# Fitting a nanobody to the loops and strands of an epimerase

A site made largely of loops and short strands poses a mixed chemical problem: a binder must cover nonpolar side chains while satisfying backbone groups and acidic residues that water would otherwise solvate. The nanobody described here faced such a site on dTDP-4-dehydrorhamnose 3,5-epimerase from Actinomycetes. All structures and binding outcomes came from computational prediction, not measurement.

Target sequence: MDSLTIEGAYVFTPRVHGDERGSFHEWFHQDVQQKTGHTFGLAQANCSVSSRGVLRGVHFADVPPGQAKYVTCVRGAIMDVIVDLRVGSPTFGRHEAVRLDPDNRRCLFIAEGLGHAFLALTDDTMVIYLCSEPYTPQREHGVHPLDPELGIAWPSDMEFVISAKDAASPSLAEARESGLLPGYRECLDFYARP

Starting nanobody: EVQLVESGGGLVQPGGSLRLSCAASGFKIMFSFMSWVRQAPGKGLEWIGRIDYKGKTKYNPSLESLVTISRDNSKNTLYLQMNSLRAEDTATYYCARGLVRVRGTSKGFDYWGQGTTVTVSS

This is the structural model for those sequences.
Amino acid sequence: MDSLTIEGAYVFTPRVHGDERGSFHEWFHQDVQQKTGHTFGLAQANCSVSSRGVLRGVHFADVPPGQAKYVTCVRGAIMDVIVDLRVGSPTFGRHEAVRLDPDNRRCLFIAEGLGHAFLALTDDTMVIYLCSEPYTPQREHGVHPLDPELGIAWPSDMEFVISAKDAASPSLAEARESGLLPGYRECLDFYARP
Amino acid sequence: EVQLVESGGGLVQPGGSLRLSCAASGFKIMFSFMSWVRQAPGKGLEWIGRIDYKGKTKYNPSLESLVTISRDNSKNTLYLQMNSLRAEDTATYYCARGLVRVRGTSKGFDYWGQGTTVTVSS
């Protein structure tokens, strides 16, 4: 398990077992909770298939209860991005990018209150992710992934395709000013719950 | 509704300068890739350059020394500064939005302005 510079985001590289029949790896294990120090109850599992250039995010949810995510890419490749949207965080407004693909088999843990986005780098990119809360649209929000204040360096050699909902997302500054973003202290209090 | 309206064209002498403007509405240029494209009479479209969401510019190498693209996000307005103009720079100049599509819109440049005409003549 590798820590990122944003507290609450962690990269897991599973051990791969292989022979002439193929390969096997455990991509999720319950010890993720002990290793991250975050409780993670599975409420929903999602699968998306995206064409090259599809850009999803930056998504976050109200805390409490938030929506922690555990993300892997099983076909194709993604540039996965975490944004610290917790107002008051020492890393507020910072982002980190992680490549996920079936060759590196990386999995990404994303704590409640963090923003999540990804760009499909290939056609037929398949992403599977586990969520700590079910889909709850009234508590789920976005920040525009191309906001220059975020400064995310998306690859410039492709055309991006985004949903109407994501295209309508506010800037980071607008989301902060309107009180849309989760509070860092509220997130820390939530993480400390048994 | 998305609209792009170019202005600032007109007659200019060889060696002169012009600044063209493109007023955008219905979307924020700060989240966009914005391009300038021109079409000389009887010719095809020629891409001039673009400015991306981070404010980074890229130019057609043949025009790079002659043009500067900038924007004012607070006015939602794109600019093209052209210097040392020649007769061959006579064209209709368009601004266009591209490289970011909302699902269900056209591929490539999905919205264009109507253009502003620049004539370089003595």
């Amino acid at each position: 398990m590798d820590s990122l510079t944003i507290e609450g985001a962690y990269v897991f590289t599973p051990r791969v077992h292989g022979d002439e029949r193929g390969s096997f790896h455990e991509w999720f294990h319950q010890d993720v909770q002990q290793k991250t120090g975050h409780t993670f109850g599975l409420a929903q599992a999602n699968c998306s298939v995206s064409s090259r250039g599809v850009l999803r995010g930056v998504h976050f949810a109200d805390v409490p209860p938030g929506q922690a995510k555990y993300v892997t890419c099983v076909r194709g490749a993604i540039m996965d991005v975490i944004v610290d949207l917790r107002v008051g965080s020492p890393t507020f407004g910072r982002h980190e990018a992680v490549r996920l693909d079936p060759d590196n088999r990386r999995c990404l843990f994303i704590a409640e209150g963090l923003g999540h986005a990804f760009l499909a780098l290939t056609d037929d990119t398949m992403v599977i992710y586990l969520c700590s809360e079910p889909y709850t649209p009234q508590r789920e929000h976005g920040v525009h992934p191309l906001d220059p204040e975020l400064g995310i360096a998306w690859p410039s050699d492709m055309e991006f395709v985004i949903s109407a909902k994501d295209a309508a997302s506010p800037s980071l500054a607008e989301a902060r000013e309107s009180g849309l973003l989760p509070g860092y202290r509220e997130c820390l209090d939530f993480y400390a719950r048994p | 509704e998305v609209q792009l309206v170019e202005s600032g064209g007109g007659l200019v002498q060889p060696g002169g300068s012009l600044r063209l403007s493109c007023a955008a509405s219905g979307f924020k240029i700060m989240f966009s890739f914005m391009s300038w494209v021109r079409q000389a009479p009887g010719k095809g479209l020629e891409w001039i350059g673009r400015i991306d969401y981070k404010g980074k510019t890229k130019y057609n190498p043949s025009l790079e020394s002659l043009v500067t693209i900038s924007r004012d996000n607070s006015k939602n307005t794109l600019y093209l500064q052209m210097n040392s103009l020649r007769a061959e720079d006579t064209a209709t100049y368009y601004c266009a939005r591209g490289l970011v599509r909302v699902r269900g819109t056209s591929k490539g440049f999905d919205y264009w302005g109507q253009g502003t005409t620049v004539t370089v003549s003595s």

Numbering runs sequentially along each chain, without an antibody scheme. Each candidate was made from, and compared with, the reference, meaning the best design so far.

## CDR1 and the patch around target L146

The first candidate, F31L, was predicted to impair binding severely. Binder F31 had rested against target H144, L146, D147, P148 and S171, whereas the leucine variant could not be placed reliably. A smaller, branched side chain probably covered this broad patch poorly.

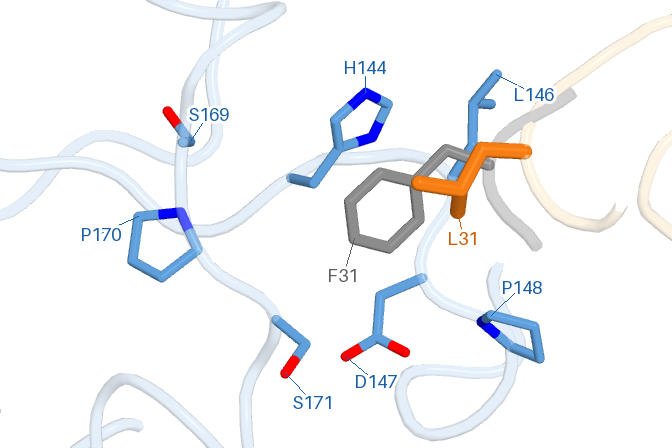
F31L is shown near target H144, L146 and P148, with the old side chain gray, the new one orange and target residues blue. Only one of the repeated predictions is pictured each time, with dashes for its possible hydrogen bonds; the text follows the consensus of the predictions, so the two can differ.

Combining F31M, K58N and R103N left predicted binding about the same, and the reference stood. Binder M31 kept the ring's contacts except target P148. Position 58 made no consistent contact either way, and N103 preserved a backbone hydrogen bond with target I162.

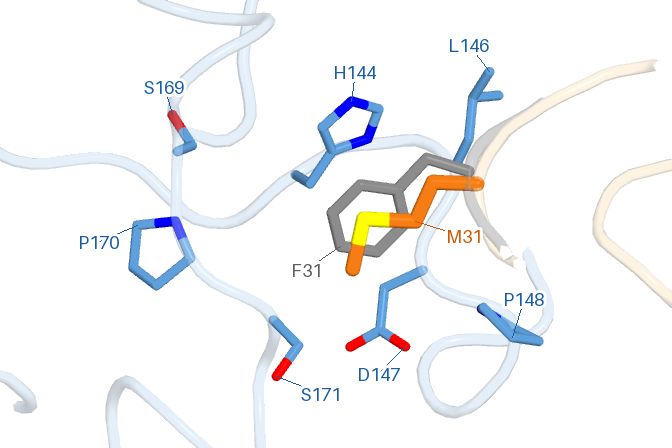
F31M is shown beside target H144, L146, D147, P148 and S171.

With F31Y, V102I and K107S, modelled binding fell sharply. Binder F31 had covered its patch, V102 had met target A164, and K107 had grazed target E159. The candidate had no dependable placement, so contacts could not identify the responsible mutation.

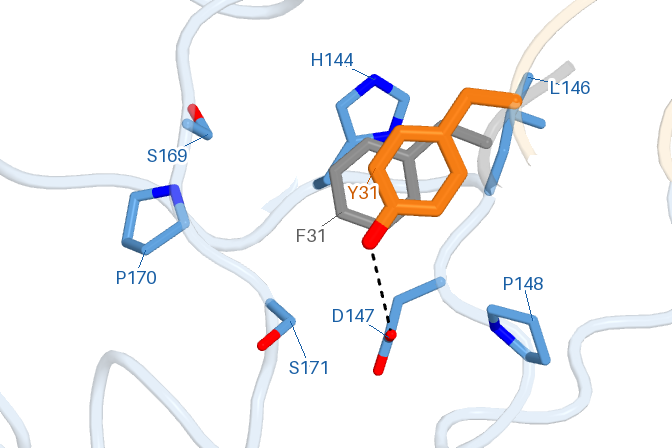
F31Y appears among target H144, L146, P148 and S171.

F31M alone was predicted to impair binding. Methionine again missed target P148, suggesting that a flexible chain replaced the flat ring imperfectly. By inference, K58N, R103N or both had offset this cost earlier.

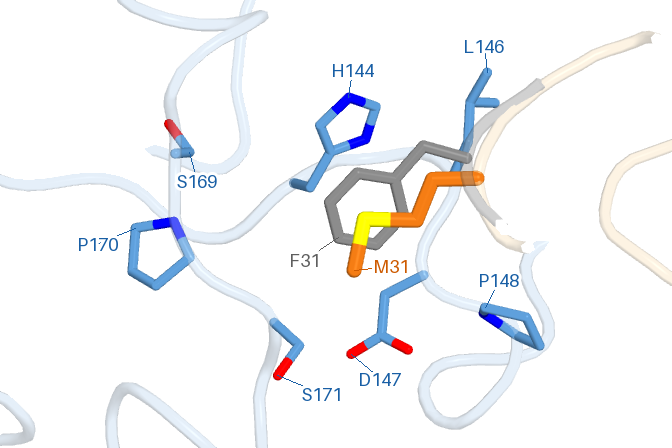
F31M is drawn with target L146, D147, P148 and S171.

## The acidic target residues E159 and E174

R101L brought a large predicted loss of binding. Binder R101 had lain against target E159 and V161, formed a salt bridge with E159, and paired its backbone with F160 and I162. No reliable complex emerged with leucine, perhaps partly because it could not complement the acid's charge.

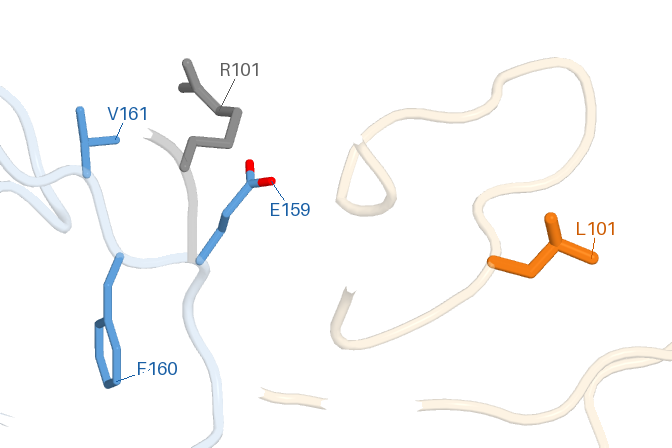
R101L is laid onto the earlier design's pose beside target E159, F160 and V161.

K28R was predicted to improve binding and entered the reference. Both lysine and arginine formed a salt bridge with target E174. Arginine's broader charged group may have offered better geometry, although the contacts alone did not explain the gain.

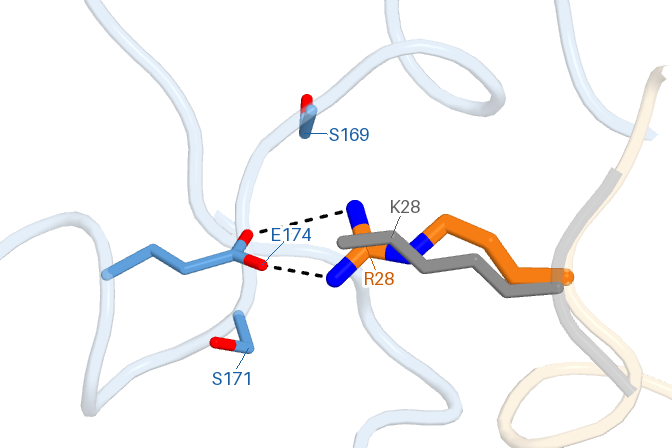
K28R is shown near target S169, S171 and E174.

## CDR2 and CDR3 along target G151 to A164

Together, R28K, F33Y and V102I greatly impaired predicted binding. The original residues had contacted target E174, F160 and A164, respectively, but the candidate could not be positioned with confidence. Reversing K28R presumably contributed, while the other two effects remained inseparable.

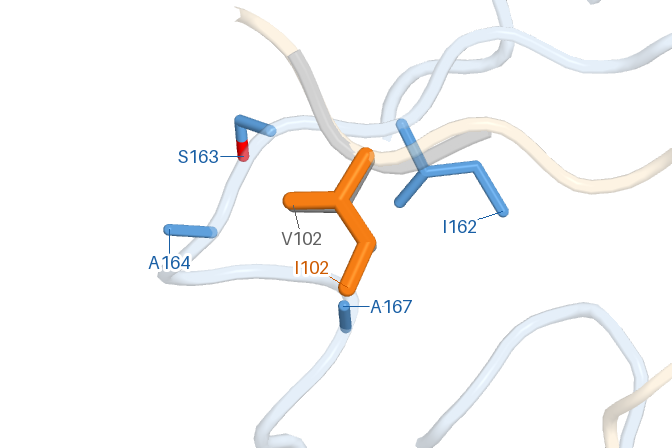
V102I appears beside target I162, S163, A164 and A167.

The combination of K54N, R103E and K107S improved computed binding, and all three were carried forward. Binder N54 stayed against target G151 and added a hydrogen bond to the I152 backbone. Binder E103 kept the backbone bond with target I162 and gained contact with S163. Binder S107 hydrogen-bonded to target E159, which lysine had only brushed. Shorter polar side chains may have fitted better, but none could be credited individually.

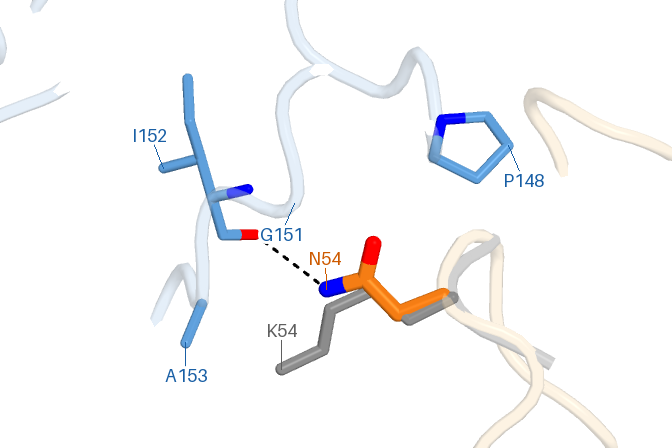
K54N is drawn with target P148, G151, I152 and A153.

## In and behind the contacting loops

I29F was predicted to improve binding and joined the reference. Neither residue touched the target consistently, and binder F31 lost contact with target P148, so the contacts did not explain the result. The larger ring may have supported CDR1 from within.

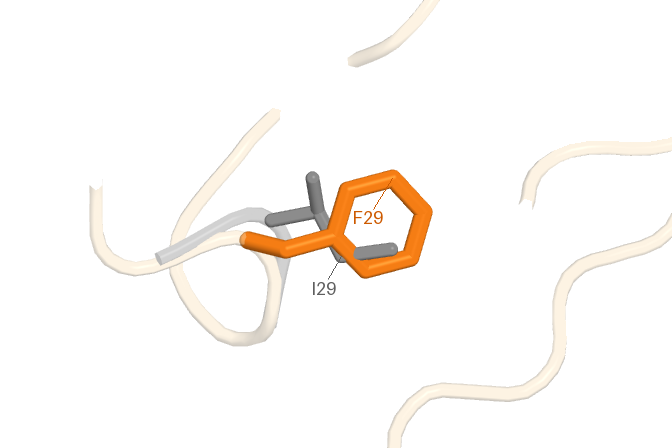
I29F is shown with no target residue close enough to draw.

A candidate bearing N54Q, E103D and G104E was expected to bind much more weakly. Binder Q54 hydrogen-bonded to the target backbone at G151 instead of I152, D103 lost the backbone bond with target I162, and E104 only skimmed the surface. The binder's R101 also lost target V161, and its S107 lost the bond to target E159. Added contacts with target P148 and A167 apparently could not compensate.

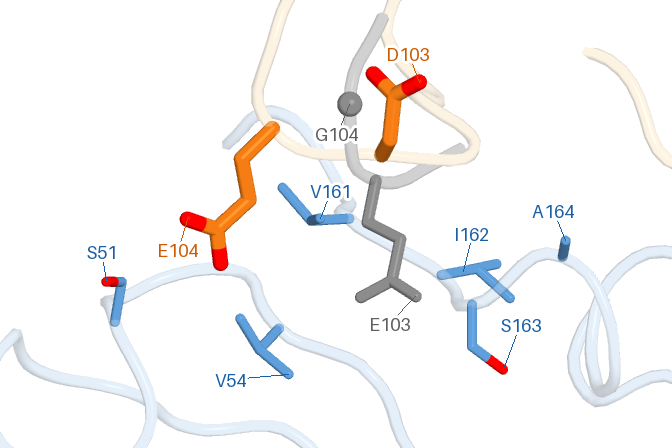
E103D and G104E appear near target S51, V54, V161 and I162.

Predicted binding declined with L99V. Binder L99 had paired its backbone with target F160, whereas valine scarcely reached it, and the salt bridge from binder R101 to target E159 disappeared. Branching nearer the backbone may have distorted this stretch of CDR3.

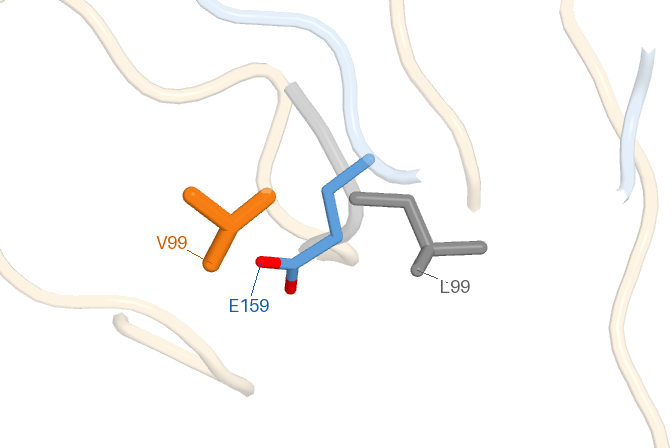
L99V is shown with target E159.

R101F was predicted to impair binding. Phenylalanine preserved both backbone bonds and still lay against target E159, but lost the salt bridge and the target V161 contact. The bond from binder S107 to E159 went too. Taken with R101L, this suggested that nonpolar bulk could not replace arginine's reach and charge.

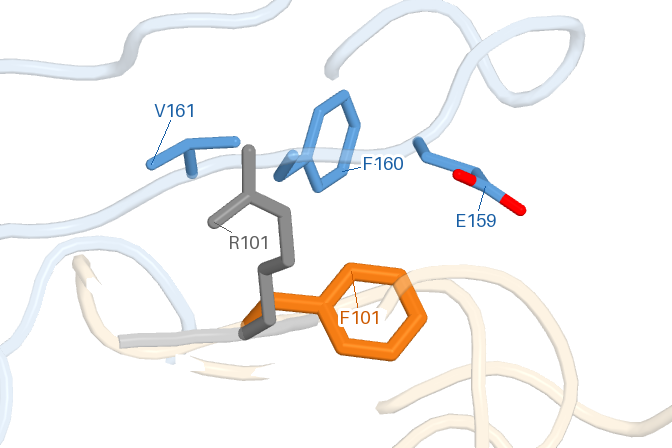
R101F is drawn beside target E159, F160 and V161.

F29V, N54Q and E103D together caused a steep drop in modelled binding. Position 29 remained without steady target contact, while binder Q54 lost the hydrogen bond to target I152 and binder S107 lost its bond to target E159. Binder D103 kept its backbone pairing and even added a bond to target A164. Glutamine's extra length or reduced support for CDR1 might have mattered, but neither was isolated.

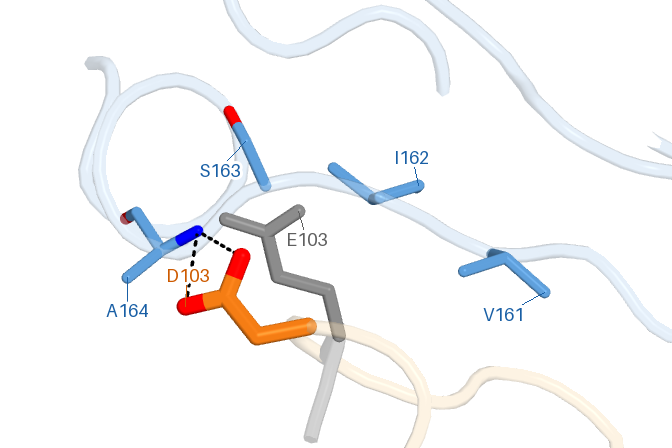
E103D appears alongside target V161, I162, S163 and A164.

R50T made little difference to predicted binding and was not retained. Threonine gave up arginine's hydrogen bond to the target S156 backbone, while binder K58 gained a bond to S156, plausibly compensating.

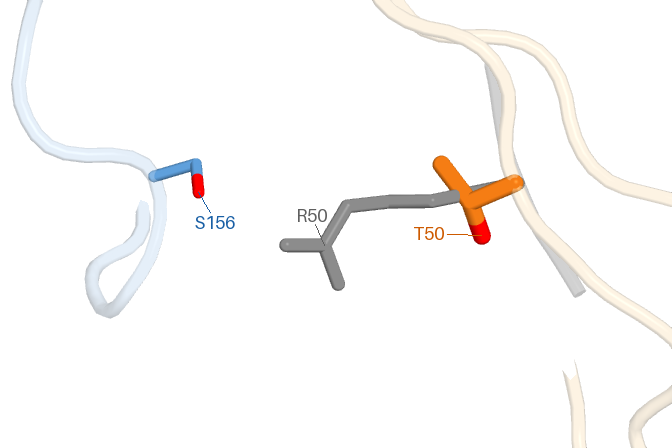
R50T is shown near target S156.

M30W was predicted to impair binding greatly. Methionine had nestled against target P148, whereas tryptophan made only glancing contact with L146, P148 and E174. Although binder F31 regained P148, the rigid indole was probably too bulky to settle there.

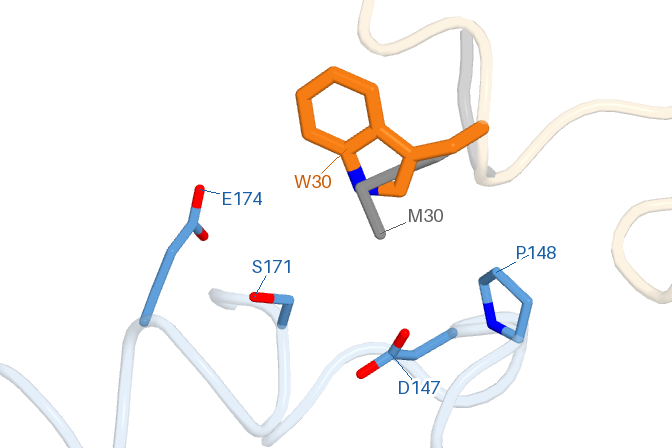
M30W is drawn with target D147, P148, S171 and E174.

With F29V, G98S and E103D, computed binding was far weaker. Binder positions 29 and 98 lacked steady target contacts before and after, but D103 lost hold of target I162 and S163, and binder S107 lost its bond to target E159. A change in loop shape was plausible, though no single mutation could be blamed.

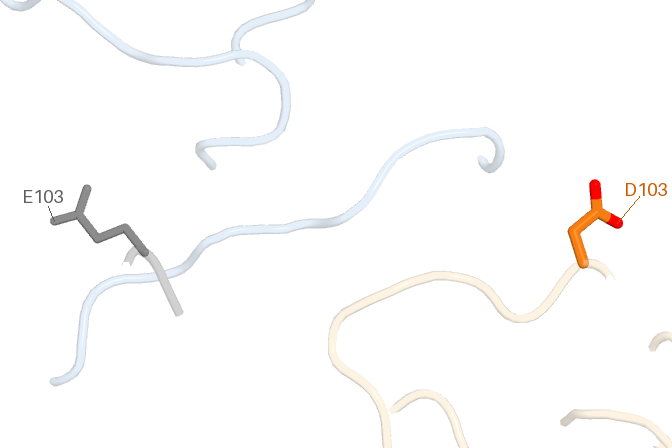
E103D is shown with the old binder laid onto the new pose and no target residue close enough to draw.

## The whole interface

The best design carried K28R, I29F, K54N, R103E and K107S. It was predicted to bind far better than the start, with a confidently modelled interface.

Final nanobody: EVQLVESGGGLVQPGGSLRLSCAASGFRFMFSFMSWVRQAPGKGLEWIGRIDYNGKTKYNPSLESLVTISRDNSKNTLYLQMNSLRAEDTATYYCARGLVRVEGTSSGFDYWGQGTTVTVSS

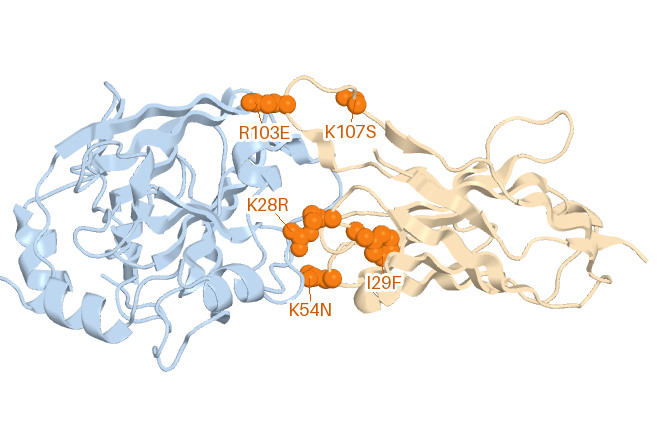
The final complex is shown with the target pale blue, the binder pale orange and side chains that differ from the start as orange spheres.

In CDR1, the predictions favored arginine at 28 for target E174, phenylalanine at 29 away from direct contact, flexible methionine at 30 against target P148, and phenylalanine at 31 over the target L146 patch. In CDR2, the favored design used Y53, never varied, and the short amide of N54 to satisfy target backbone groups, while R50 was replaceable.

In CDR3, they favored backbone pairing from binder positions 99, 101 and 103 to target F160 and I162, with leucine at 99 and a long, positive arginine at 101 facing target E159. Binder E103 and S107 were favored as a set with N54, and binder F33, V100 and V102 supplied nonpolar cover.

The predictions argued against aliphatic replacements at 31, tryptophan at 30, valine at 99 and nonpolar residues at 101. Combinations containing F29V, N54Q, V102I or E103D also fared poorly, although none of those mutations was tested alone.